Target, a STAS domain-containing protein from Clostridium: MKKHEINLDKGKKELGVKVWGMYEEKDAKSFIEEFQKTASAIQPSEYTLSFDCKELKVSTRDMVPMLEGCFKMYKDLNFNKVIINAGNNATLKMQFTRIARNAGLDAKIM

Starting binder, a nanobody (VHH): EVQLVESGGGVVQPGGSLRLSCAASGFTIGGYLMSWVRQAPGKGPEWVSYIFGIYGRTRYADSVKGRFTISRDNSKNTLYLQMNSLRPEDTALYYCAKPLFPYPDGDYWLSSQGTLVTVSS

Co-folded model of the target and the binder:
């Protein structure tokens, strides 16, 4: 069952990502493949990467390396701006903040 | 059927050059992250370089930066690695790969038999 939605808006120079639920390895791989295919068609440095994570569950310990790999990928692609909206989930905000710091990703986490 | 076939390996003296090729079939390489990975005798895999996206974004491991150049020809569906100023420590079996991430961790790539590069006097 799909746990993500990716929308590219070339006019606004936005790559919008909505993710929800609890991710297992297969969910992460499915997301990464679709994300890379979408990002391969643009110059990420001209785009804002926006995540809507308001319905995303905190990642389990065994999934943290995969999440960190994703954050490193976002850093490496050098998006103009990265925005992550965790809604009212303080635990998720803390997880994302720690992982972004470890990955060296400069993201606005709200 | 998805295949990656490497060629261009051989024996070369230190300071020499080689150009590796990787012919892909069953998918179009221009839409994917494509990497070179090497494995020296008795060691684990080491990521060398990647190329990504239609604009050809590239990255290199520090150990090869400035000496190796990754490139591709989308019309031939072929990935290349130009290796200059070769050193004995570059001796390895070289693979092209279609990884999930650029990192050589776990089972995140598609690879093949590889092509052997030996750098010795």
């Amino acid at each position: 069952m799909k746990k993500h939605e990716i929308n590219l808006d070339k006019g606004k120079k936005e790559l919008g990502v909505k993710v929800w639920g609890m991710y297992e390895e297969k969910d992460a791989k499915s997301f990464i493949e679709e994300f890379q295919k979408t990002a391969s068609a643009i110059q990420p440095s001209e785009y804002t990467l926006s995540f809507d994570c308001k319905e995303l569950k905190v990642s389990t310990r065994d999934m943290v390396p995969m999440l960190e790999g994703c954050f490193k990928m976002y850093k490496d692609l050098n998006f103009n701006k990265v925005i992550i909206n965790a809604g009212n989930n303080a635990t998720l905000k803390m997880q994302f903040t720690r992982i972004a710091r470890n990955a060296g990703l400069d993201a606005k986490i709200m | 059927e998805v295949q990656l076939v490497e060629s261009g390996g051989g024996v070369v003296q230190p300071g020499g050059s080689l150009r590796l090729s990787c012919a892909a079939s069953g998918f179009t390489i221009g839409g994917y992250l494509m990497s070179w990975v090497r494995q020296a005798p008795g060691k684990g895999p080491e990521w060398v370089s990647y190329i990504f996206g239609i604009y050809g974004r590239t990255r290199y491991a520090d150990s090869v930066k400035g000496r190796f150049t990754i490139s591709r020809d989308n019309s031939k569906n072929t990935l290349y690695l130009q290796m200059n100023s070769l050193r004995p420590e570059d001796t390895a079996l070289y693979y092209c790969a279609k990884p999930l991430f650029p990192y050589p961790d776990g089972d995140y790539w598609l690879s093949s038999q590889g092509t052997l590069v030996t750098v010795s006097s």

The site is mostly helical, spanning target residues in the stretches E25 to A41 and M66 to L77, with I42, Q43 and N78 in loops. Numbering runs sequentially along each chain and follows no antibody scheme. Every structure here is a computer model, and every effect on binding is a prediction from scoring it. Each step makes substitutions in the current lead, the best binder so far.

Problem. Binder F52 rests against target Q36, A39, S40 and L77, and binder Y55 against target I42 and Q43. What does F52Y+Y55S do?

Solution. The variant is predicted to bind worse and is set aside. Its pose is uncertain. A hydroxyl at 52 may fit poorly, or serine may cover too little of the loop, but the two effects cannot be separated.

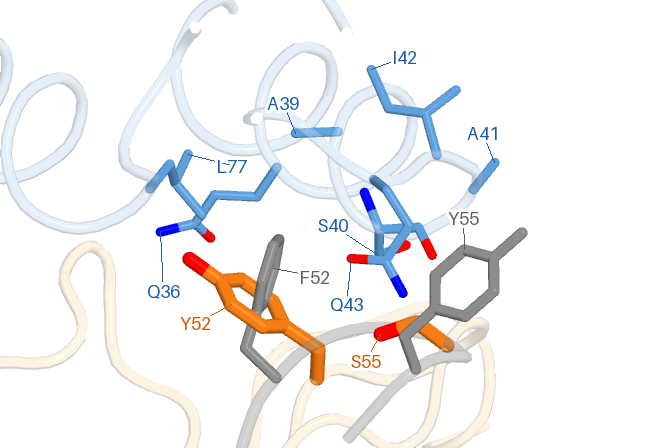
F52Y+Y55S near target Q36, S40, I42 and L77, with old side chains gray, new ones orange and target residues blue. Each close-up shows one of several predicted models, with close polar atoms joined by dashes; only those that persist from model to model count as bonds in the text.

Problem. Binder I54 touches target A41 and shares a backbone hydrogen bond with target S40. How does I54V fare?

Solution. It scores about the same, so I54 stays. Valine keeps both contacts, suggesting that isoleucine's extra carbon adds little.

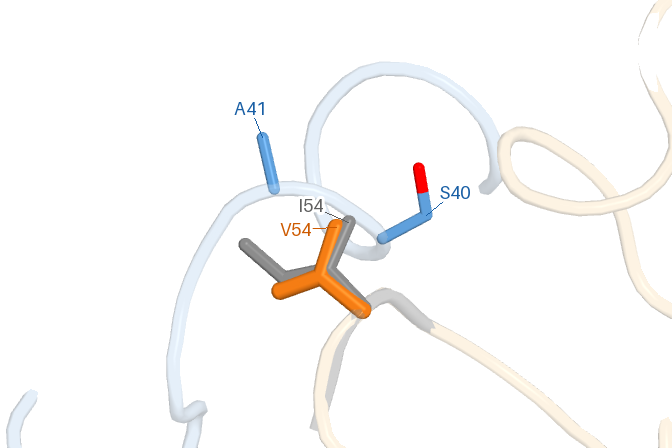
I54V beside target S40 and A41.

Problem. Binder Y50 leans on target D76 and hydrogen-bonds to it, while binder Y103 lies against target K72. What follows from Y50P+Y103F?

Solution. The pair is inferior by the score and is dropped. No reliable pose emerges. Proline cannot supply tyrosine's hydrogen bond and may distort its strand, though neither substitution is tested alone.

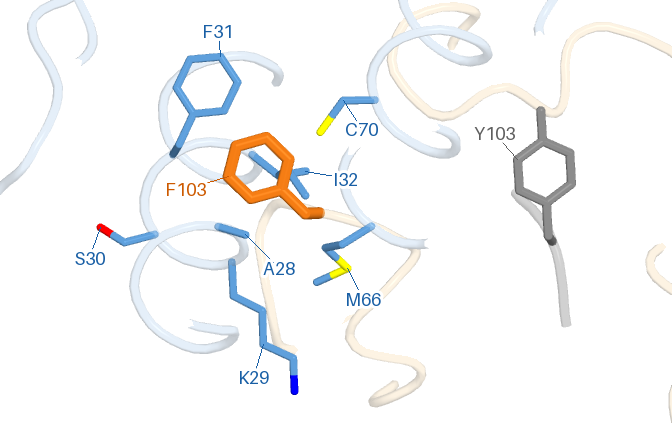
Y103F, laid onto the earlier design's pose, near target K29, I32 and M66.

Problem. Binder G53 grazes target S40, and binder I54 contacts target S40 and A41. What about G53S+I54W?

Solution. Predicted binding is weaker, and the current lead stands. The variant cannot be placed with confidence. Both substitutions add bulk, so crowding near target S40 is plausible.

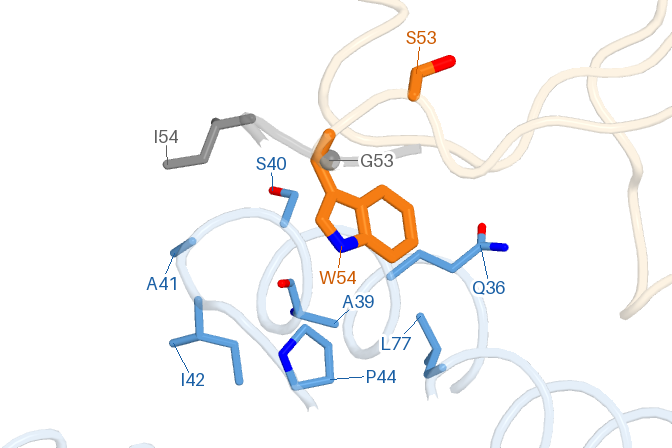
G53S+I54W near target A39, S40, A41 and I42.

Problem. Binder Y108 has no consistent contact with the target. Does Y108N matter?

Solution. The score is essentially unchanged, and Y108 remains. Asparagine finds no lasting partner either, which probably explains the tie.

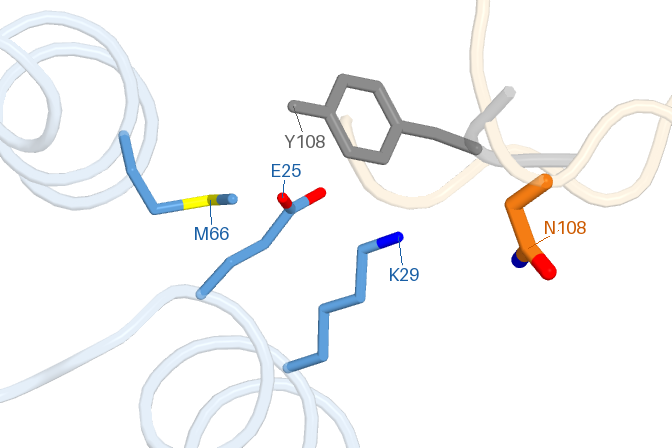
Y108N with target E25, K29 and M66.

Problem. Binder Y32 just brushes target K37, and binder Y103 lies against target K72. How does Y32F+Y103G compare?

Solution. It is predicted to bind better and becomes the current lead. Neither new residue holds a steady target contact, so the contacts do not explain the gain. Glycine might let its loop settle differently, but either substitution could be responsible.

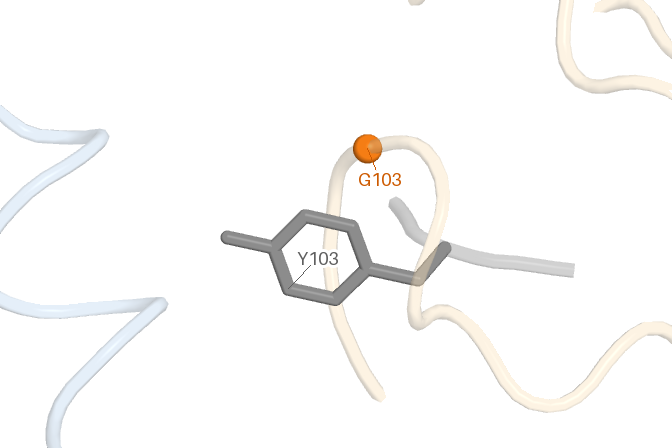
Y103G, with the old binder laid onto the new pose and no target residue close enough to draw.

Problem. Binder G53 has no side chain and only skims target S40. What is the effect of G53K?

Solution. This variant is predicted to bind far more weakly and is discarded. No dependable pose is found. Lysine may lack room here, or the turn may need a backbone shape that glycine adopts most easily.

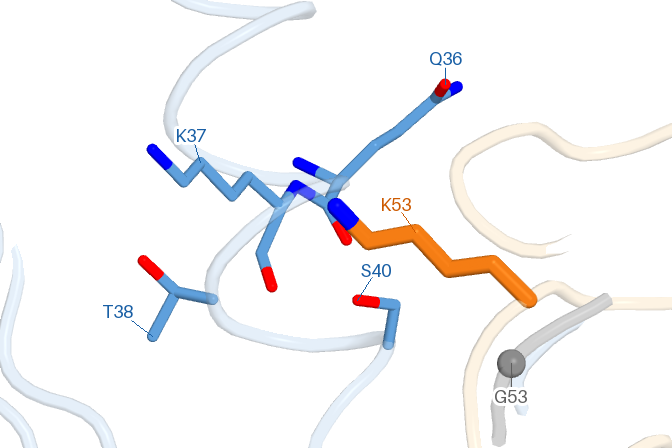
G53K, laid onto the earlier design's pose, near target Q36, K37 and S40.

Problem. Binder D105 sits against target K72 and forms a salt bridge with it. What does D105S do?

Solution. The designs score about level, so D105 is kept. Serine still touches the lysine but loses the charge pairing. The bridge apparently adds little, as is common where water competes for the charges.

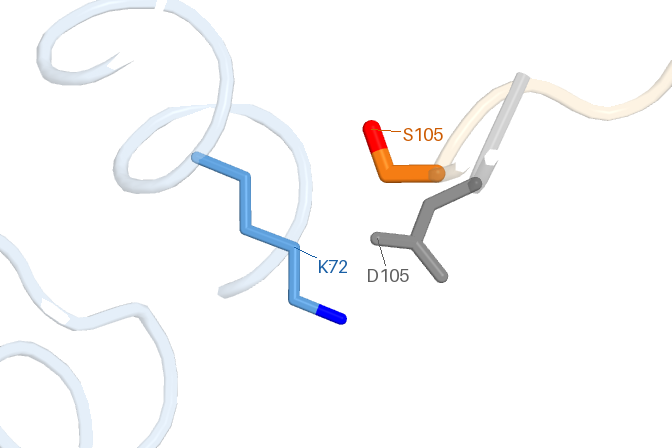
D105S beside target K72.

Problem. Binder F101 nestles among target I32, M66, G69, C70 and M73, while binder D105 pairs with target K72. How does F101W+D105Y fare?

Solution. By the score it is inferior, and it is not kept. Its placement is unclear. Since serine is tolerated at 105, lost charge is an unlikely cause, but either larger ring could crowd the interface.

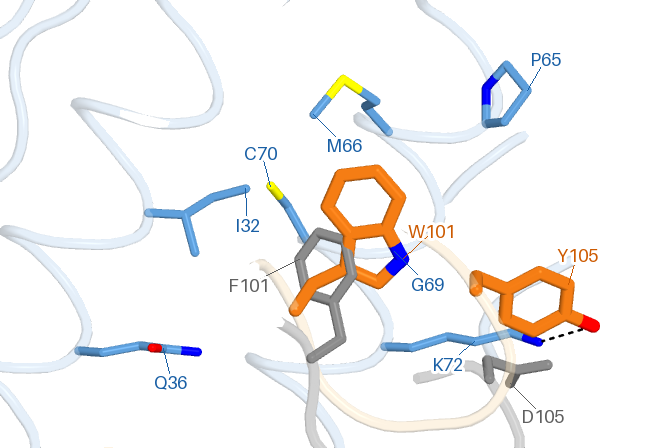
F101W+D105Y near target I32, M66, C70 and K72.

Problem. Binder F101 covers the largely nonpolar patch around target I32, M66 and M73. What happens with F101V?

Solution. Predicted binding is far worse, so F101 stays. The model yields no trustworthy pose. Valine is hydrophobic too, but is probably too short to fill the space the ring occupies.

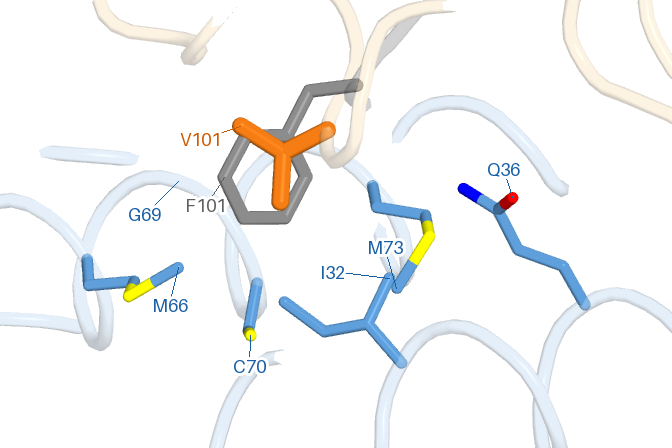
F101V among target I32, M66, G69, C70 and M73.

Problem. Binder G31 makes only glancing contact with target S40. What follows from G31D?

Solution. The variant is predicted to bind far more tightly and becomes the current lead. D31 lies against target K37, and their backbones share a hydrogen bond. Elsewhere, binder F32 meets target E33, binder K98 forms a salt bridge with that glutamate, and the backbone of binder L33 hydrogen-bonds to target Q36. Aspartate may suit the nearby lysine's charge, and the spread of new contacts suggests that the whole loop seats more closely.

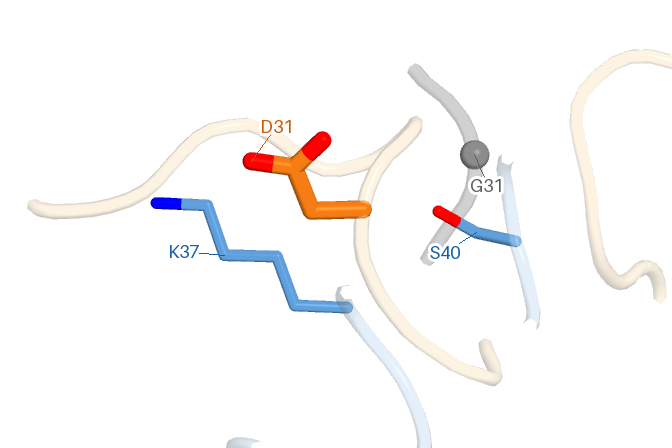
G31D with target K37 and S40.

Problem. Binder I54 bonds through its backbone to target S40 and touches target A41. How does the polar substitution I54N compare?

Solution. Predicted binding hardly moves, and I54 is retained. Asparagine keeps the hydrogen bond but loses the contact with target A41, which therefore seems dispensable.

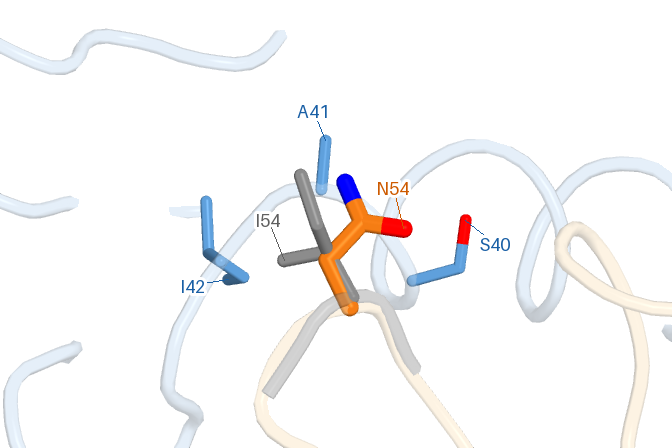
I54N near target S40, A41 and I42.

Problem. Binder Y50 hydrogen-bonds to target D76, and binder F101 occupies the patch around target I32 and M66. What does Y50F+F101H do?

Solution. It is predicted to bind worse and is dropped. F50 still touches target D76 but has no hydroxyl to bond with. H101 contacts target G69, K72 and M73, leaving I32, M66 and C70, while binder W109 picks up target I32. The missing bond, the smaller and more polar ring, or both may be responsible.

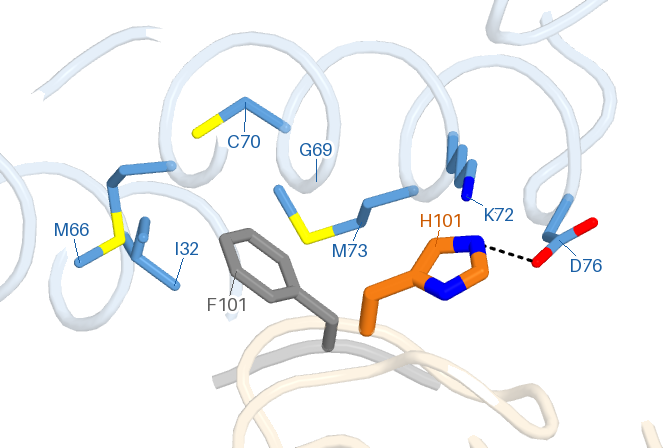
F101H near target I32, M66, G69, K72 and M73.

Problem. Binder R57 hydrogen-bonds to the backbone of target D76 and rests on target L77, while binder W109 has no regular partner. What about R57T+W109D?

Solution. The result is inferior by the score, so both old residues stay. Neither replacement engages the target steadily. Binder L100 also loses target I32, and binder F101 loses target M73. Threonine probably lacks arginine's reach, though the substitution at 109 may also unsettle its own loop.

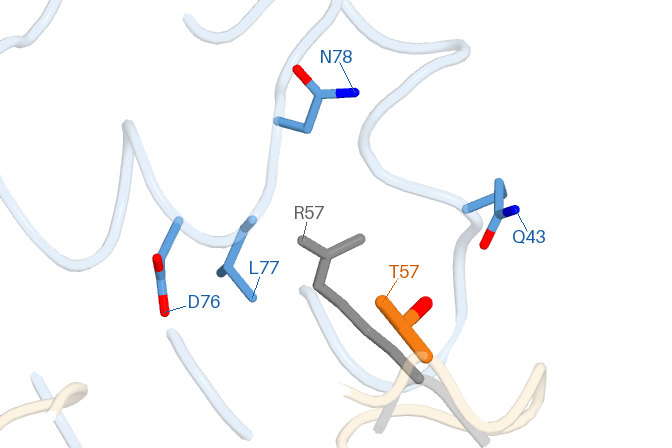
R57T near target D76, L77 and N78.

Problem. Binder P99 lightly touches target Q36. How does P99Q fare?

Solution. Superior by the score, it becomes the current lead. The backbone of Q99 hydrogen-bonds to target Q36, plausibly because replacing proline frees the backbone and supplies an amide hydrogen. Binder F32 gains target K37, and binder W109 gains target I32. There are possible costs: binder L100 loses target M66, binder F101 loses target M73, and binder D107 approaches the similarly charged target E25.

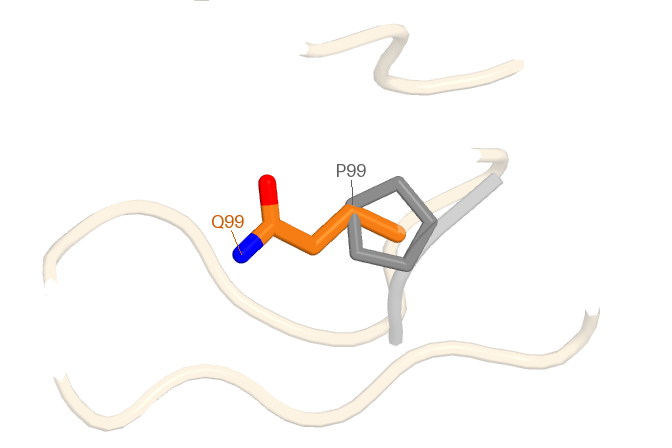
P99Q, with no target residue close enough to draw.

Problem. Binder L33 hydrogen-bonds through its backbone to target Q36. What is the effect of L33I?

Solution. The score is comparable, and L33 stays. Isoleucine keeps the bond and adds packing against target Q36 and M73, so extra contacts need not improve a prediction.

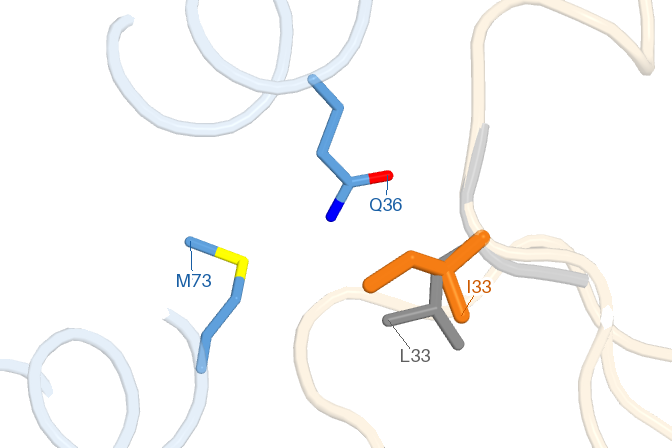
L33I with target Q36 and M73.

Problem. Binder I54 sits beside target A41, its backbone bonded to target S40. What does the longer side chain of I54M do?

Solution. It makes no appreciable difference to the score and is not adopted. Both contacts persist. As with valine and asparagine, the backbone bond appears to be what counts.

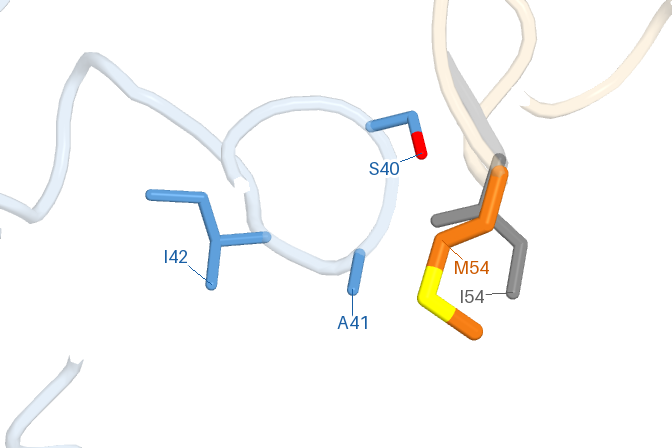
I54M near target S40, A41 and I42.

Problem. Binder G53 scarcely reaches target S40. How does G53R compare?

Solution. It is predicted to bind far worse, so glycine remains. Arginine presses against target S40, and binder R57 gains packing against target D76. However, binder F52 loses target A39 and S40, and binder I54 loses its backbone bond. A side chain at 53 seems to push this loop away, which also fits the lysine and serine variants.

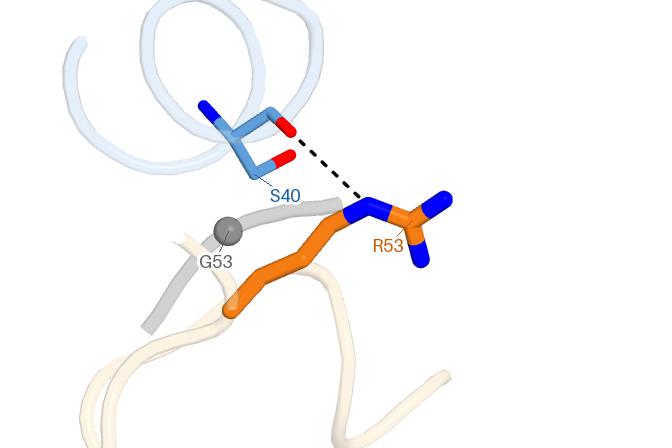
G53R beside target S40.

Problem. Binder Y55 lies across target I42 and Q43. What follows from Y55Q?

Solution. Predicted binding is much the same, and Y55 is kept. Glutamine touches only target Q43, and binder I54 loses target A41. The ring's wider coverage apparently matters little.

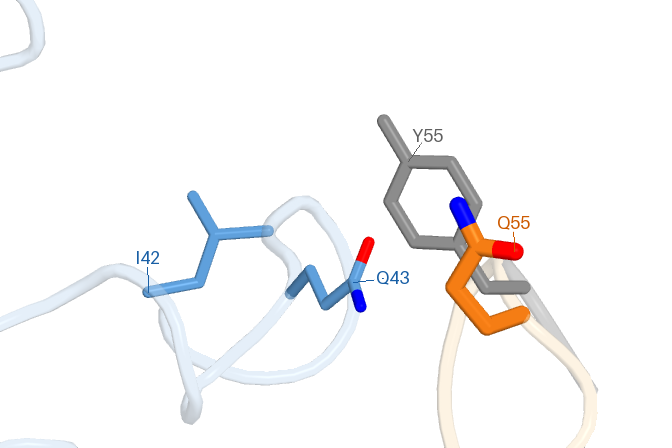
Y55Q with target I42 and Q43.

The best design overall carries G31D+Y32F+P99Q+Y103G and is predicted to bind far better than the start, with a confidently modelled interface.

Final binder: EVQLVESGGGVVQPGGSLRLSCAASGFTIGDFLMSWVRQAPGKGPEWVSYIFGIYGRTRYADSVKGRFTISRDNSKNTLYLQMNSLRPEDTALYYCAKQLFPGPDGDYWLSSQGTLVTVSS

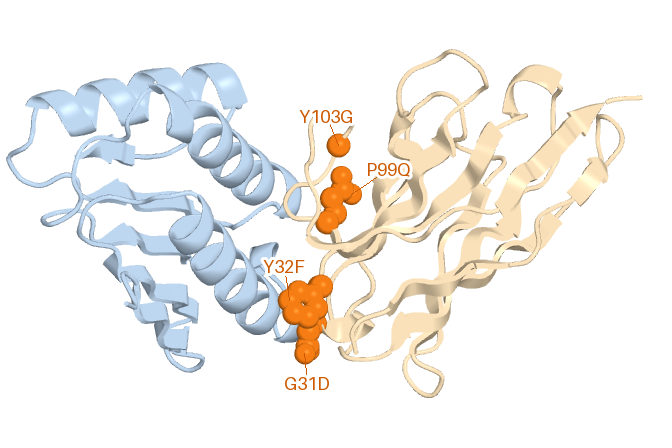
The whole final complex, with the target pale blue, the binder pale orange and side chains that differ from the start as orange spheres.

Against this target, the predictions favor a binder whose backbone lies close to the helix bearing target Q36, K37 and S40, with hydrogen bonds from binder positions 31, 33, 54, 99 and 100. In the binder, they prefer aspartate to glycine at 31, glutamine to proline at 99, and glycine at 53. They also favor phenylalanine at 101 for the nonpolar patch around target I32, M66 and C70. Binder Y50, F52 and R57, which supply hydrogen bonds and packing around target D76 and L77, look worth keeping, as do binder F32 and G103, though that evidence comes from paired substitutions.

Binder positions 33, 54, 55, 105 and 108 tolerate the single substitutions tried. The predictions argue most strongly against a long side chain at binder position 53 and a small one in place of the ring at 101.